# Mutating an antibody against a winged helix-turn-helix protein

The target is a winged helix-turn-helix domain-containing protein from Betaproteobacteria.

Target sequence: MTAQNQFDPSDTTKGRQRATLYTDLRKGTVSTIHAREVLGIMSPAARIMELRRQGHKIVTRAARVVDAAGVSHRSAIYELIVGAA

Starting antibody Fv, numbered sequentially along each chain: VH: DVQLQESGPSLVKPSQTLSLTCSVTGDSIRYHSWSWIRKFPGNRLEYMGYVYYRGYAFYNPSLKSRISITRDTSKNQYYLDLNSVTTEDTATYYCANSNFRYWGQGTLVTVSA VL: DIVLTQSPATLSVTPGNSVSLSCRASQSIQFFVHWYQQKSHESPRLLIKYGTYRLSGIPSRFRGRGRGTRFRLSINSVETEDFGMYFCQQVFEEPFTFGGGTKLEIK

In silico complex, binder last:
Amino acid sequence: MTAQNQFDPSDTTKGRQRATLYTDLRKGTVSTIHAREVLGIMSPAARIMELRRQGHKIVTRAARVVDAAGVSHRSAIYELIVGAA
Amino acid sequence: DVQLQESGPSLVKPSQTLSLTCSVTGDSIRYHSWSWIRKFPGNRLEYMGYVYYRGYAFYNPSLKSRISITRDTSKNQYYLDLNSVTTEDTATYYCANSNFRYWGQGTLVTVSA
Amino acid sequence: DIVLTQSPATLSVTPGNSVSLSCRASQSIQFFVHWYQQKSHESPRLLIKYGTYRLSGIPSRFRGRGRGTRFRLSINSVETEDFGMYFCQQVFEEPFTFGGGTKLEIK
């Protein structure tokens, strides 16, 4: 993303979010917290559903994550199955 | 291509802290989770925990009072500290990435007087 | 913790024959199981993810199946390179526990 203004009001759109999320999923698992706080994707579940509709094999699992206050939370974690035989 | 490599001492005395480093190349550790696993003599594997974005971590409850997993994103390394070790902590220690596709080669740590 | 029980502990087989390795979970883990091979002095090698997805480069003679609490790894026409330890791992909830392993050895 450049600082340059774009003519399309959907510049922060679902398409850009899917591309960002896909790139990260190819590197490893991505949690809901990660998607929101690092990738700026407020509705990761929706983007995952759309990626699945595009034919990507993505598994959702629960994870237990301890936050900075020491509290354990369940959060969704997504994993892209790349090049599955 | 992601590579992980464990480093640290091979011998630790009882009651000391076991400290290991996992060096990662081919990807940044800044985002995904990064795990430690150990294999005891007799082929038993134990999942120890992971460190995640912003230093969030999970620790196996069996170890939670003794274990700390941290990271240094500027060095692209993450660390295992296991306090108050006993001979029962003798094991081969592995680092692995979030989807378990990539593992380090493993490092044997012996806890002995 | 979710306990995974692998059976048998040791499985002796003549090369060319087929085998099935069992992994049973103490509660439903849906399809959230991984299978590994580990040979002496090597790191675990991930074979099958999420019950059925064979990784690239893994021979097609390896097949995972099962759902819920009962899982199997089949090896059709065992080859001499297949002997070693096999572990299942649940990835349903932390800690991501492993089974006790099955040793596959020549009969």
């Amino acid at each position: 993303m450049t600082a340059q203004n774009q003519f399309d009001p959907s510049d922060t759109t679902k398409g850009r979010q899917r591309a960002t999320l896909y790139t990260d999923l190819r590197k490893g698992t991505v949690s809901t917290i990660h998607a929101r706080e690092v990738l700026g994707i407020m509705s990761p579940a929706a983007r995952i559903m759309e990626l699945r509709r595009q034919g990507h094999k993505i598994v959702t699992r629960a994870a237990r994550v301890v936050d900075a206050a020491g509290v354990s939370h369940r959060s969704a974690i997504y994993e892209l199955i790349v090049g599955a035989a | 291509d992601v590579q992980l490599q464990e480093s640290g001492p091979s011998l630790v005395k009882p009651s000391q802290t076991l400290s290991l480093t996992c060096s990662v190349t081919g990807d940044s550790i800044r985002y995904h989770s990064w795990s430690w696993i150990r294999k005891f003599p007799g082929n038993r594997l134990e999942y120890m925990g992971y460190v995640y974005y912003r230093g969030y971590a999970f620790y196996n409850p069996s170890l939670k009072s003794r274990i700390s997993i941290t990271r240094d994103t500027s060095k692209n390394q993450y660390y295992l500290d296991l306090n108050s070790v006993t001979t029962e902590d003798t094991a081969t220690y592995y680092c692995a990435n979030s989807n378990f596709r990539y593992w380090g080669q493993g490092t044997l740590v012996t806890v002995s007087a | 913790d979710i306990v995974l029980t692998q059976s048998p502990a040791t499985l002796s087989v003549t090369p060319g024959n087929s085998v099935s390795l069992s992994c049973r979970a103490s509660q439903s883990i849906q399809f959230f199981v991984h299978w590994y091979q580990q040979k002496s002095h090597e790191s675990p090698r991930l074979l099958i993810k999420y019950g059925t997805y064979r990784l690239s480069g893994i021979p097609s003679r390896f097949r995972g199946r099962g759902r819920g609490t009962r899982f199997r790894l089949s090896i059709n026409s065992v080859e001499t390179e297949d002997f070693g330890m096999y572990f299942c791992q649940q990835v349903f909830e932390e800690p991501f526990t492993f089974g006790g392993g099955t040793k596959l050895e020549i009969k």

All structures and binding effects here are computational predictions, with no experimental measurements behind them.

## 1. What does heavy Tyr52Asn do?

It is predicted to be harmful. The CDR-H2 tyrosine rests against target Ser31 and hydrogen-bonds to it, while the mutant cannot be placed reliably. The contacts do not explain why asparagine, also capable of hydrogen bonding, fares worse.

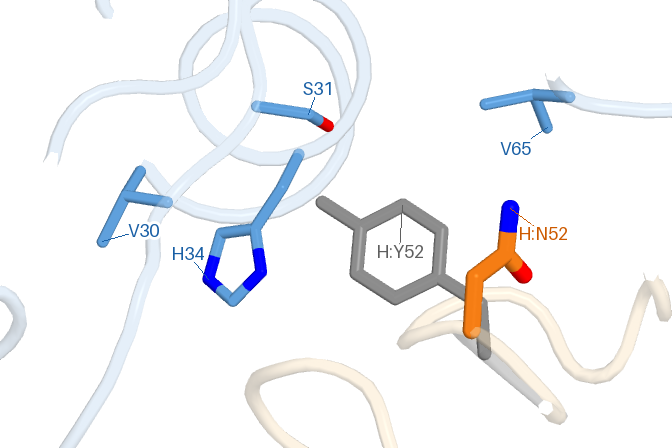
Heavy Tyr52Asn is overlaid on the parent's pose, old side chain gray and new orange, with target Ser31 and His34 in blue. Only one of the repeated predictions is pictured each time, with dashes for its possible hydrogen bonds; some don't hold up in repeat predictions, and the text doesn't count them.

## 2. How does heavy His32Arg fare?

This mutation is predicted to be helpful and enters the parent sequence. In CDR-H1, histidine lies against target Asp24, Lys27 and Gly28. Arginine forms a salt bridge with Asp24 and hydrogen-bonds to the backbone of Asp24, Gly28 and Thr29. Its reach and charge probably outweigh the contacts lost as the pose shifts, including heavy Arg54's salt bridge to target Glu37.

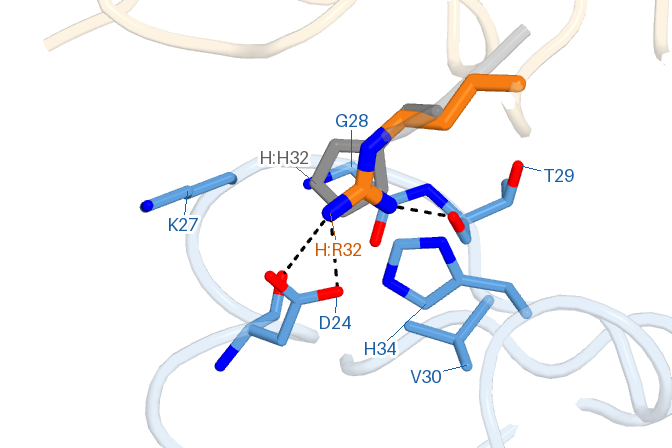
Heavy His32Arg is shown with target Asp24, Lys27, Gly28 and Thr29.

## 3. What follows from heavy Asn99Thr?

The prediction is harmless but without benefit, so the parent stays. The CDR-H3 asparagine contacts target Glu79, whereas threonine grazes target Arg36 in a shifted pose. Light Tyr53 gains target Val71, but light Arg67 nears the like-charged target Arg74, perhaps offsetting that.

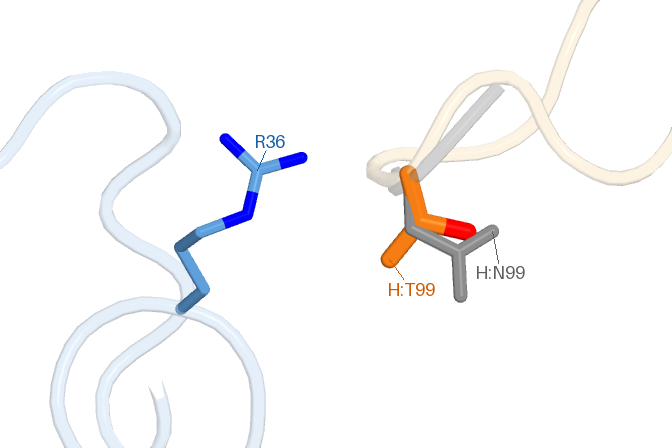
Heavy Asn99Thr is shown near target Arg36, with the old binder overlaid on the new pose.

## 4. What happens with heavy Arg32Thr?

A harmful effect is predicted, and arginine stays. Threonine only brushes target Thr29 as the pose shifts. It is probably too short to replace the backbone hydrogen bonds, and it has no charge to pair with target Asp24.

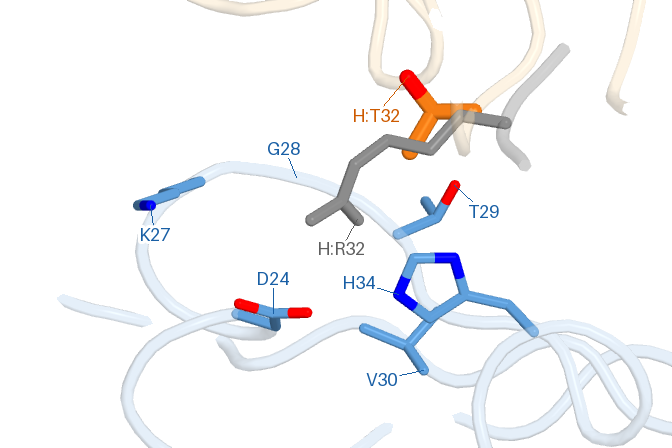
Heavy Arg32Thr is shown with target Asp24, Gly28 and Thr29.

## 5. What is the effect of heavy Tyr31Asn?

It is predicted to be very harmful and is dropped. The CDR-H1 tyrosine lies against His34 and Val38 on a target helix, a surface that small, polar asparagine probably cannot cover. No dependable pose emerges.

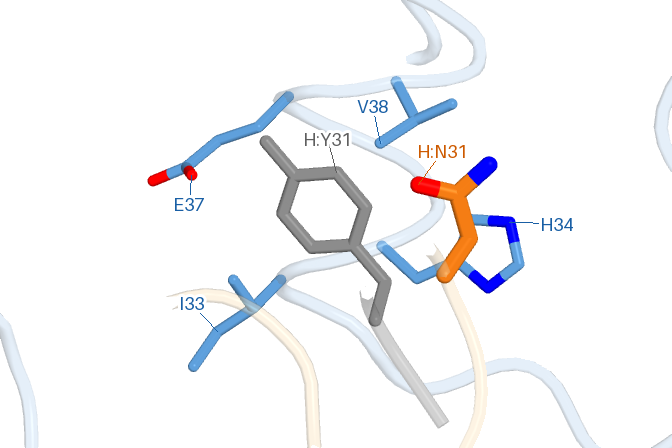
Heavy Tyr31Asn is shown with target His34 and Val38.

## 6. How do heavy Arg32Gly and Asn97Tyr combine?

The pair is predicted to be strongly harmful and is discarded. Glycine removes the side chain that pairs with target Asp24, while tyrosine adds bulk where asparagine skims target Lys27. The pose is uncertain, and either mutation could be responsible.

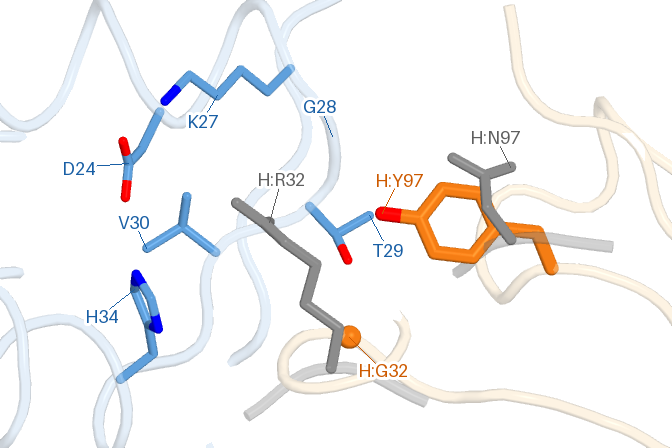
Heavy Arg32Gly and Asn97Tyr are shown with target Asp24, Lys27 and Thr29.

## 7. What about heavy Arg32His and Tyr56Val with light Phe31Val and Lys49Tyr?

Predictions rate this mutant very harmful, leaving the parent unchanged. It removes the side chains that form salt bridges with target Asp24 and Glu79, and shrinks those beside target Val66 and Val59. With no trustworthy pose, the blame cannot be divided.

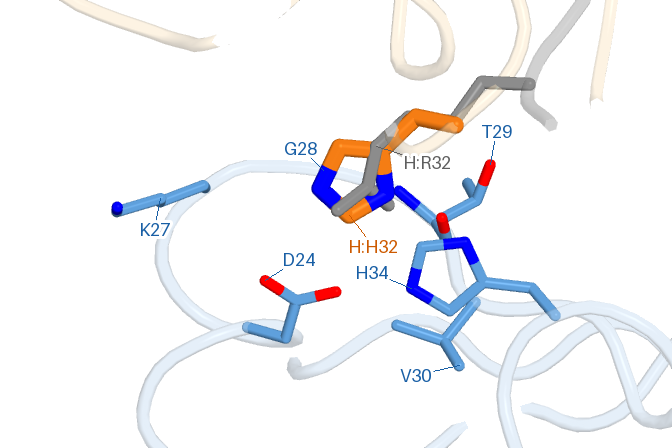
Heavy Arg32His is shown with target Asp24, Lys27 and Gly28.

## 8. What comes of heavy Gly26Val, Arg32Gly, Arg54Tyr and Asn99Lys?

Together they are predicted to be severely harmful, and none is kept. Heavy Gly26 and Arg54 make only glancing contact, and heavy Asn99 lies against target Glu79. Losing heavy Arg32 again is a plausible cause, but the pose is unresolved and no mutation is isolated.

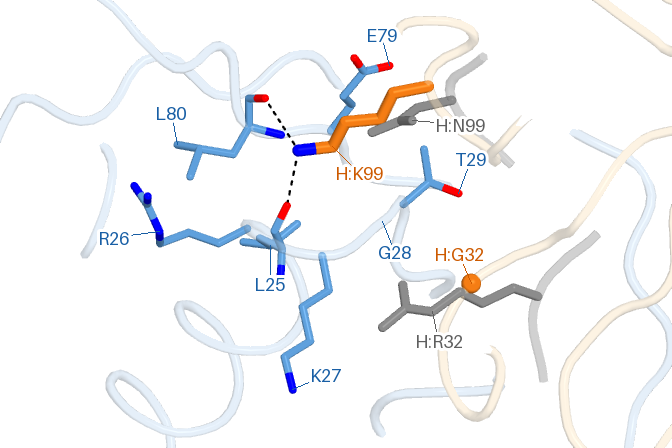
Heavy Asn99Lys and Arg32Gly are shown with target Lys27, Thr29 and Glu79.

## 9. How does heavy Ala57Tyr fare with light Phe32Lys, Glu94Gln and Phe96Tyr?

The set is predicted to be helpful, and all four join the parent sequence. Light Lys32 trades phenylalanine's contact with target Arg61 for a hydrogen bond to the target Thr60 backbone.

The other three positions previously lack lasting contacts. In the shifted pose, heavy Tyr57 lies against target Val66, and their backbones hydrogen-bond. Light Gln94 meets target Ala63 and Arg64, while light Tyr96 hydrogen-bonds to target Arg61 and the Ala62 backbone. Engaging more of this strand probably explains the shared gain.

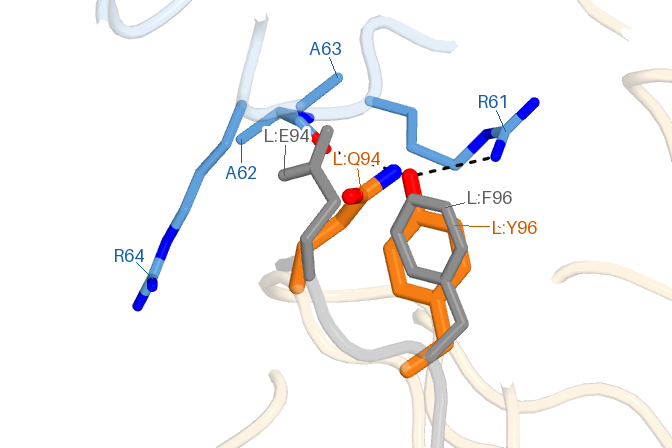
Light Glu94Gln and Phe96Tyr are shown with target Arg61 through Arg64, the old binder overlaid on the new pose.

## 10. What do heavy Tyr52His and light Tyr96Ile do?

They are predicted to be very harmful and are set aside. Heavy Tyr52 now contacts target Ser31, Ile33 and His34, while light Tyr96 makes hydrogen bonds that isoleucine's side chain cannot. Either change might explain why the mutant has no convincing pose.

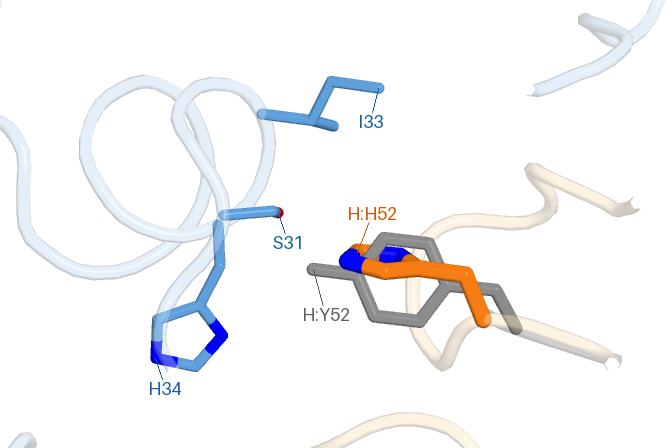
Heavy Tyr52His is overlaid on the parent's pose beside target Ser31, Ile33 and His34.

## 11. What does heavy Arg54Gly change?

A helpful effect is predicted, and glycine is carried forward. Arginine's salt bridge to target Glu37, present again in this parent, disappears, and glycine merely skirts target Ala68. Heavy Tyr56 gains contact with Glu37 while heavy Tyr52 and Tyr53 lose some contacts. These exchanges do not explain the gain, though glycine may let the loop settle more easily.

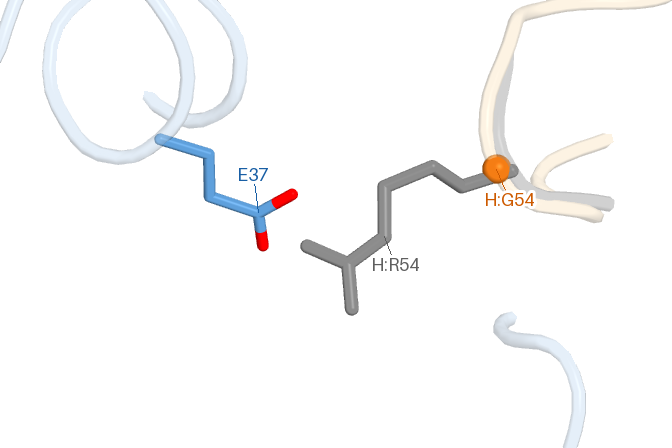
Heavy Arg54Gly is shown with target Glu37.

## 12. How does light Phe31Ser turn out?

It is predicted to be harmless, with no gain to carry forward. Serine gives up the CDR-L1 ring's contact with target Val59, but neighboring light Lys32 moves against that valine and may compensate.

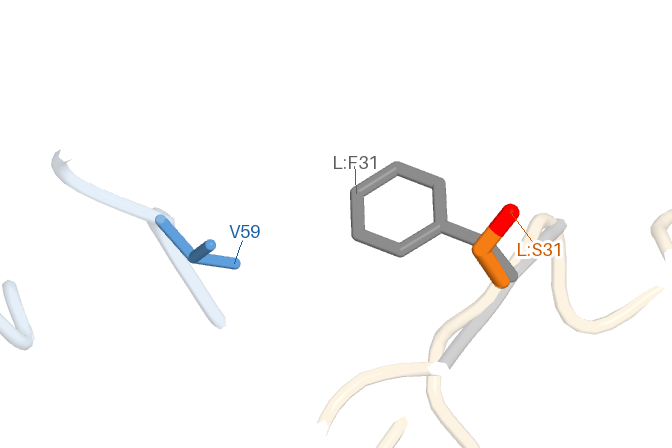
Light Phe31Ser is shown with target Val59.

## 13. What happens with heavy Arg32Tyr, Gly55Pro, Tyr57Val and Phe58Trp?

This combination is predicted to be harmful, so the parent stands. Heavy Tyr32 still touches target Lys27 and Gly28 but lacks arginine's salt bridge and hydrogen bonds. Heavy Val57 keeps the backbone bond to target Val66 without the ring's packing. Proline meets target Ala68, and tryptophan, like phenylalanine, lies against target Arg64. The losses at heavy 32 and 57 are likely contributors.

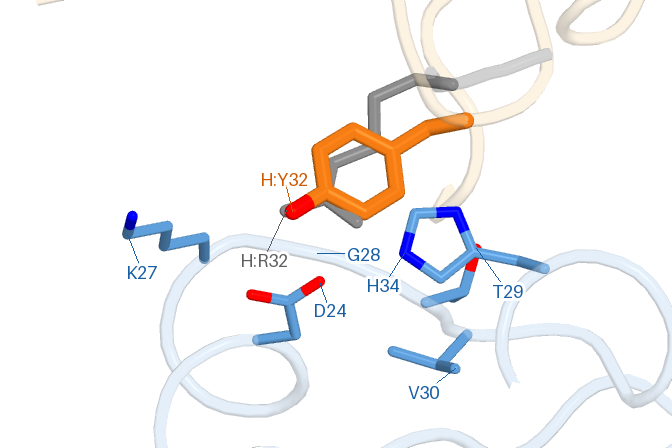
Heavy Arg32Tyr is shown with target Asp24, Lys27, Gly28 and Thr29.

## 14. How do heavy Tyr52Asp and light Thr52Lys fare?

The prediction is helpful, and both enter the parent sequence. Aspartate keeps the hydrogen bond to target Ser31 without a ring, while light 52 has no lasting target contact before or after. Heavy Tyr50 and Tyr53 lose hydrogen bonds but gain packing, Tyr50 on target Val65 and Ile77 and Tyr53 on target Glu37. This repacking may help, though neither mutation can be credited alone.

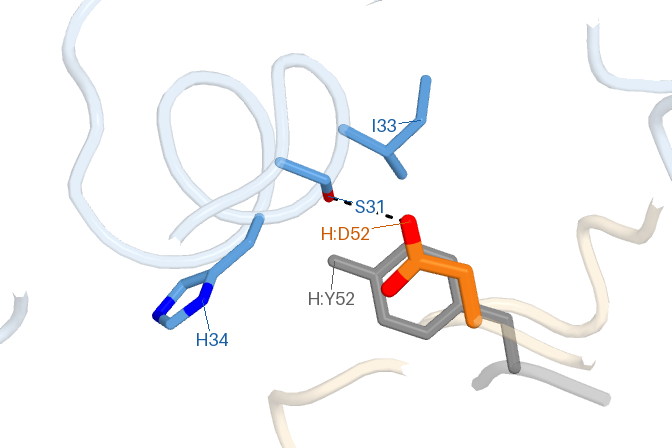
Heavy Tyr52Asp is shown with target Ser31, Ile33 and His34.

## 15. What does light Leu55Val do?

It is predicted to make little difference and is not adopted. Leucine only grazes target Ala85, so valine probably sacrifices little by losing touch.

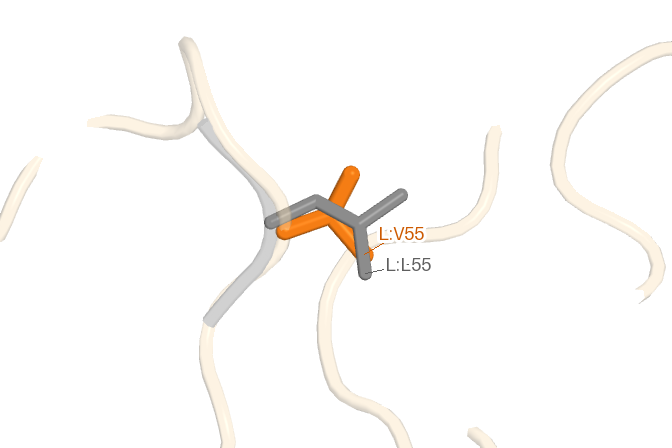
Light Leu55Val is shown with no target residue close enough to draw.

## 16. What about heavy Tyr50Ile, Tyr56His and Phe100Tyr with light Tyr50Asn?

The mutant is predicted to be highly harmful and is dropped. Heavy Ile50 loses target Ile77 and scarcely reaches target Val65, while heavy His56 loses tyrosine's hydrogen bond to target Glu37. Heavy 100 skims target Arg61 either way. Light Asn50 retains target Val59 but loses Ile81 and the hydrogen bonds to Arg61 and Glu79. Removing these well-connected tyrosines together probably accounts for the decline.

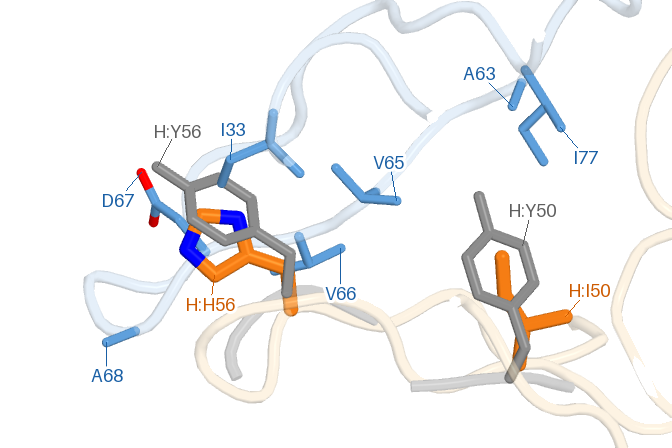
Heavy Tyr56His and Tyr50Ile are shown with target Ile33, Val65, Asp67 and Ile77.

## 17. What is the effect of light Gly51Ala?

Predictions find it harmless but no better, so glycine stays. Neither residue makes lasting target contact, and the added methyl group appears to be tolerated.

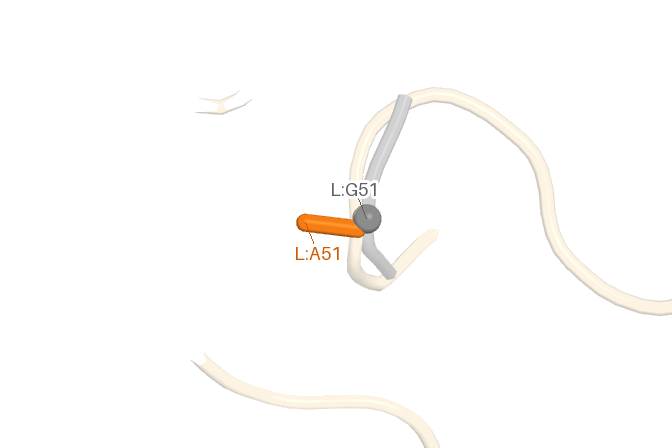
Light Gly51Ala is shown with no target residue close enough to draw.

## Which design ranks best?

Mutant 14 does, with a confidently modelled interface and a large predicted improvement over the start. It carries heavy His32Arg, Tyr52Asp, Arg54Gly and Ala57Tyr, plus light Phe32Lys, Thr52Lys, Glu94Gln and Phe96Tyr.

Final sequence: VH: DVQLQESGPSLVKPSQTLSLTCSVTGDSIRYRSWSWIRKFPGNRLEYMGYVDYGGYYFYNPSLKSRISITRDTSKNQYYLDLNSVTTEDTATYYCANSNFRYWGQGTLVTVSA VL: DIVLTQSPATLSVTPGNSVSLSCRASQSIQFKVHWYQQKSHESPRLLIKYGKYRLSGIPSRFRGRGRGTRFRLSINSVETEDFGMYFCQQVFEQPYTFGGGTKLEIK

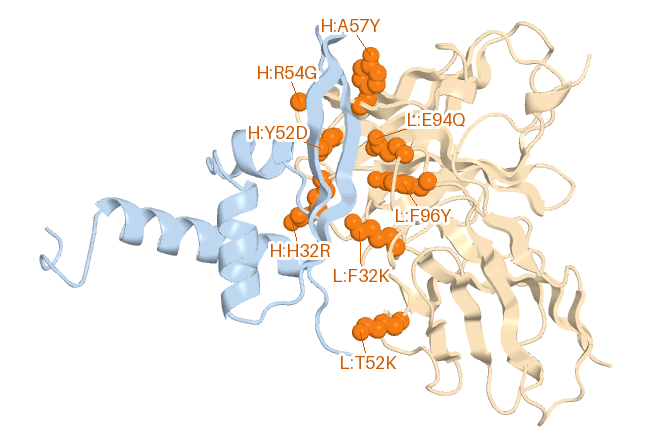
The final complex shows the target in pale blue, the binder in pale orange and the changed side chains as orange spheres.

## What does this target want from a binder?

The predictions most clearly favor a long, positive side chain at heavy 32, reaching target Asp24 and the nearby backbone, and a ring at heavy 31 covering target His34 and Val38. Heavy 52 hydrogen-bonds to target Ser31 as tyrosine or aspartate, and glycine is preferred to arginine at heavy 54.

On less direct evidence, they favor tyrosines at heavy 50, 56 and 57 around target Val65 and Val66, and at light 50 across target Val59, Arg61, Glu79 and Ile81. Polar side chains at light 32 and 94 bond to the target strand's backbone, and light Lys49 pairs with target Glu79.

Light 31, 51 and 55 and heavy 99 tolerate the replacements tried singly. The predictions argue against replacing heavy Arg32, putting asparagine at heavy 31 or 52, or removing several interface tyrosines at once.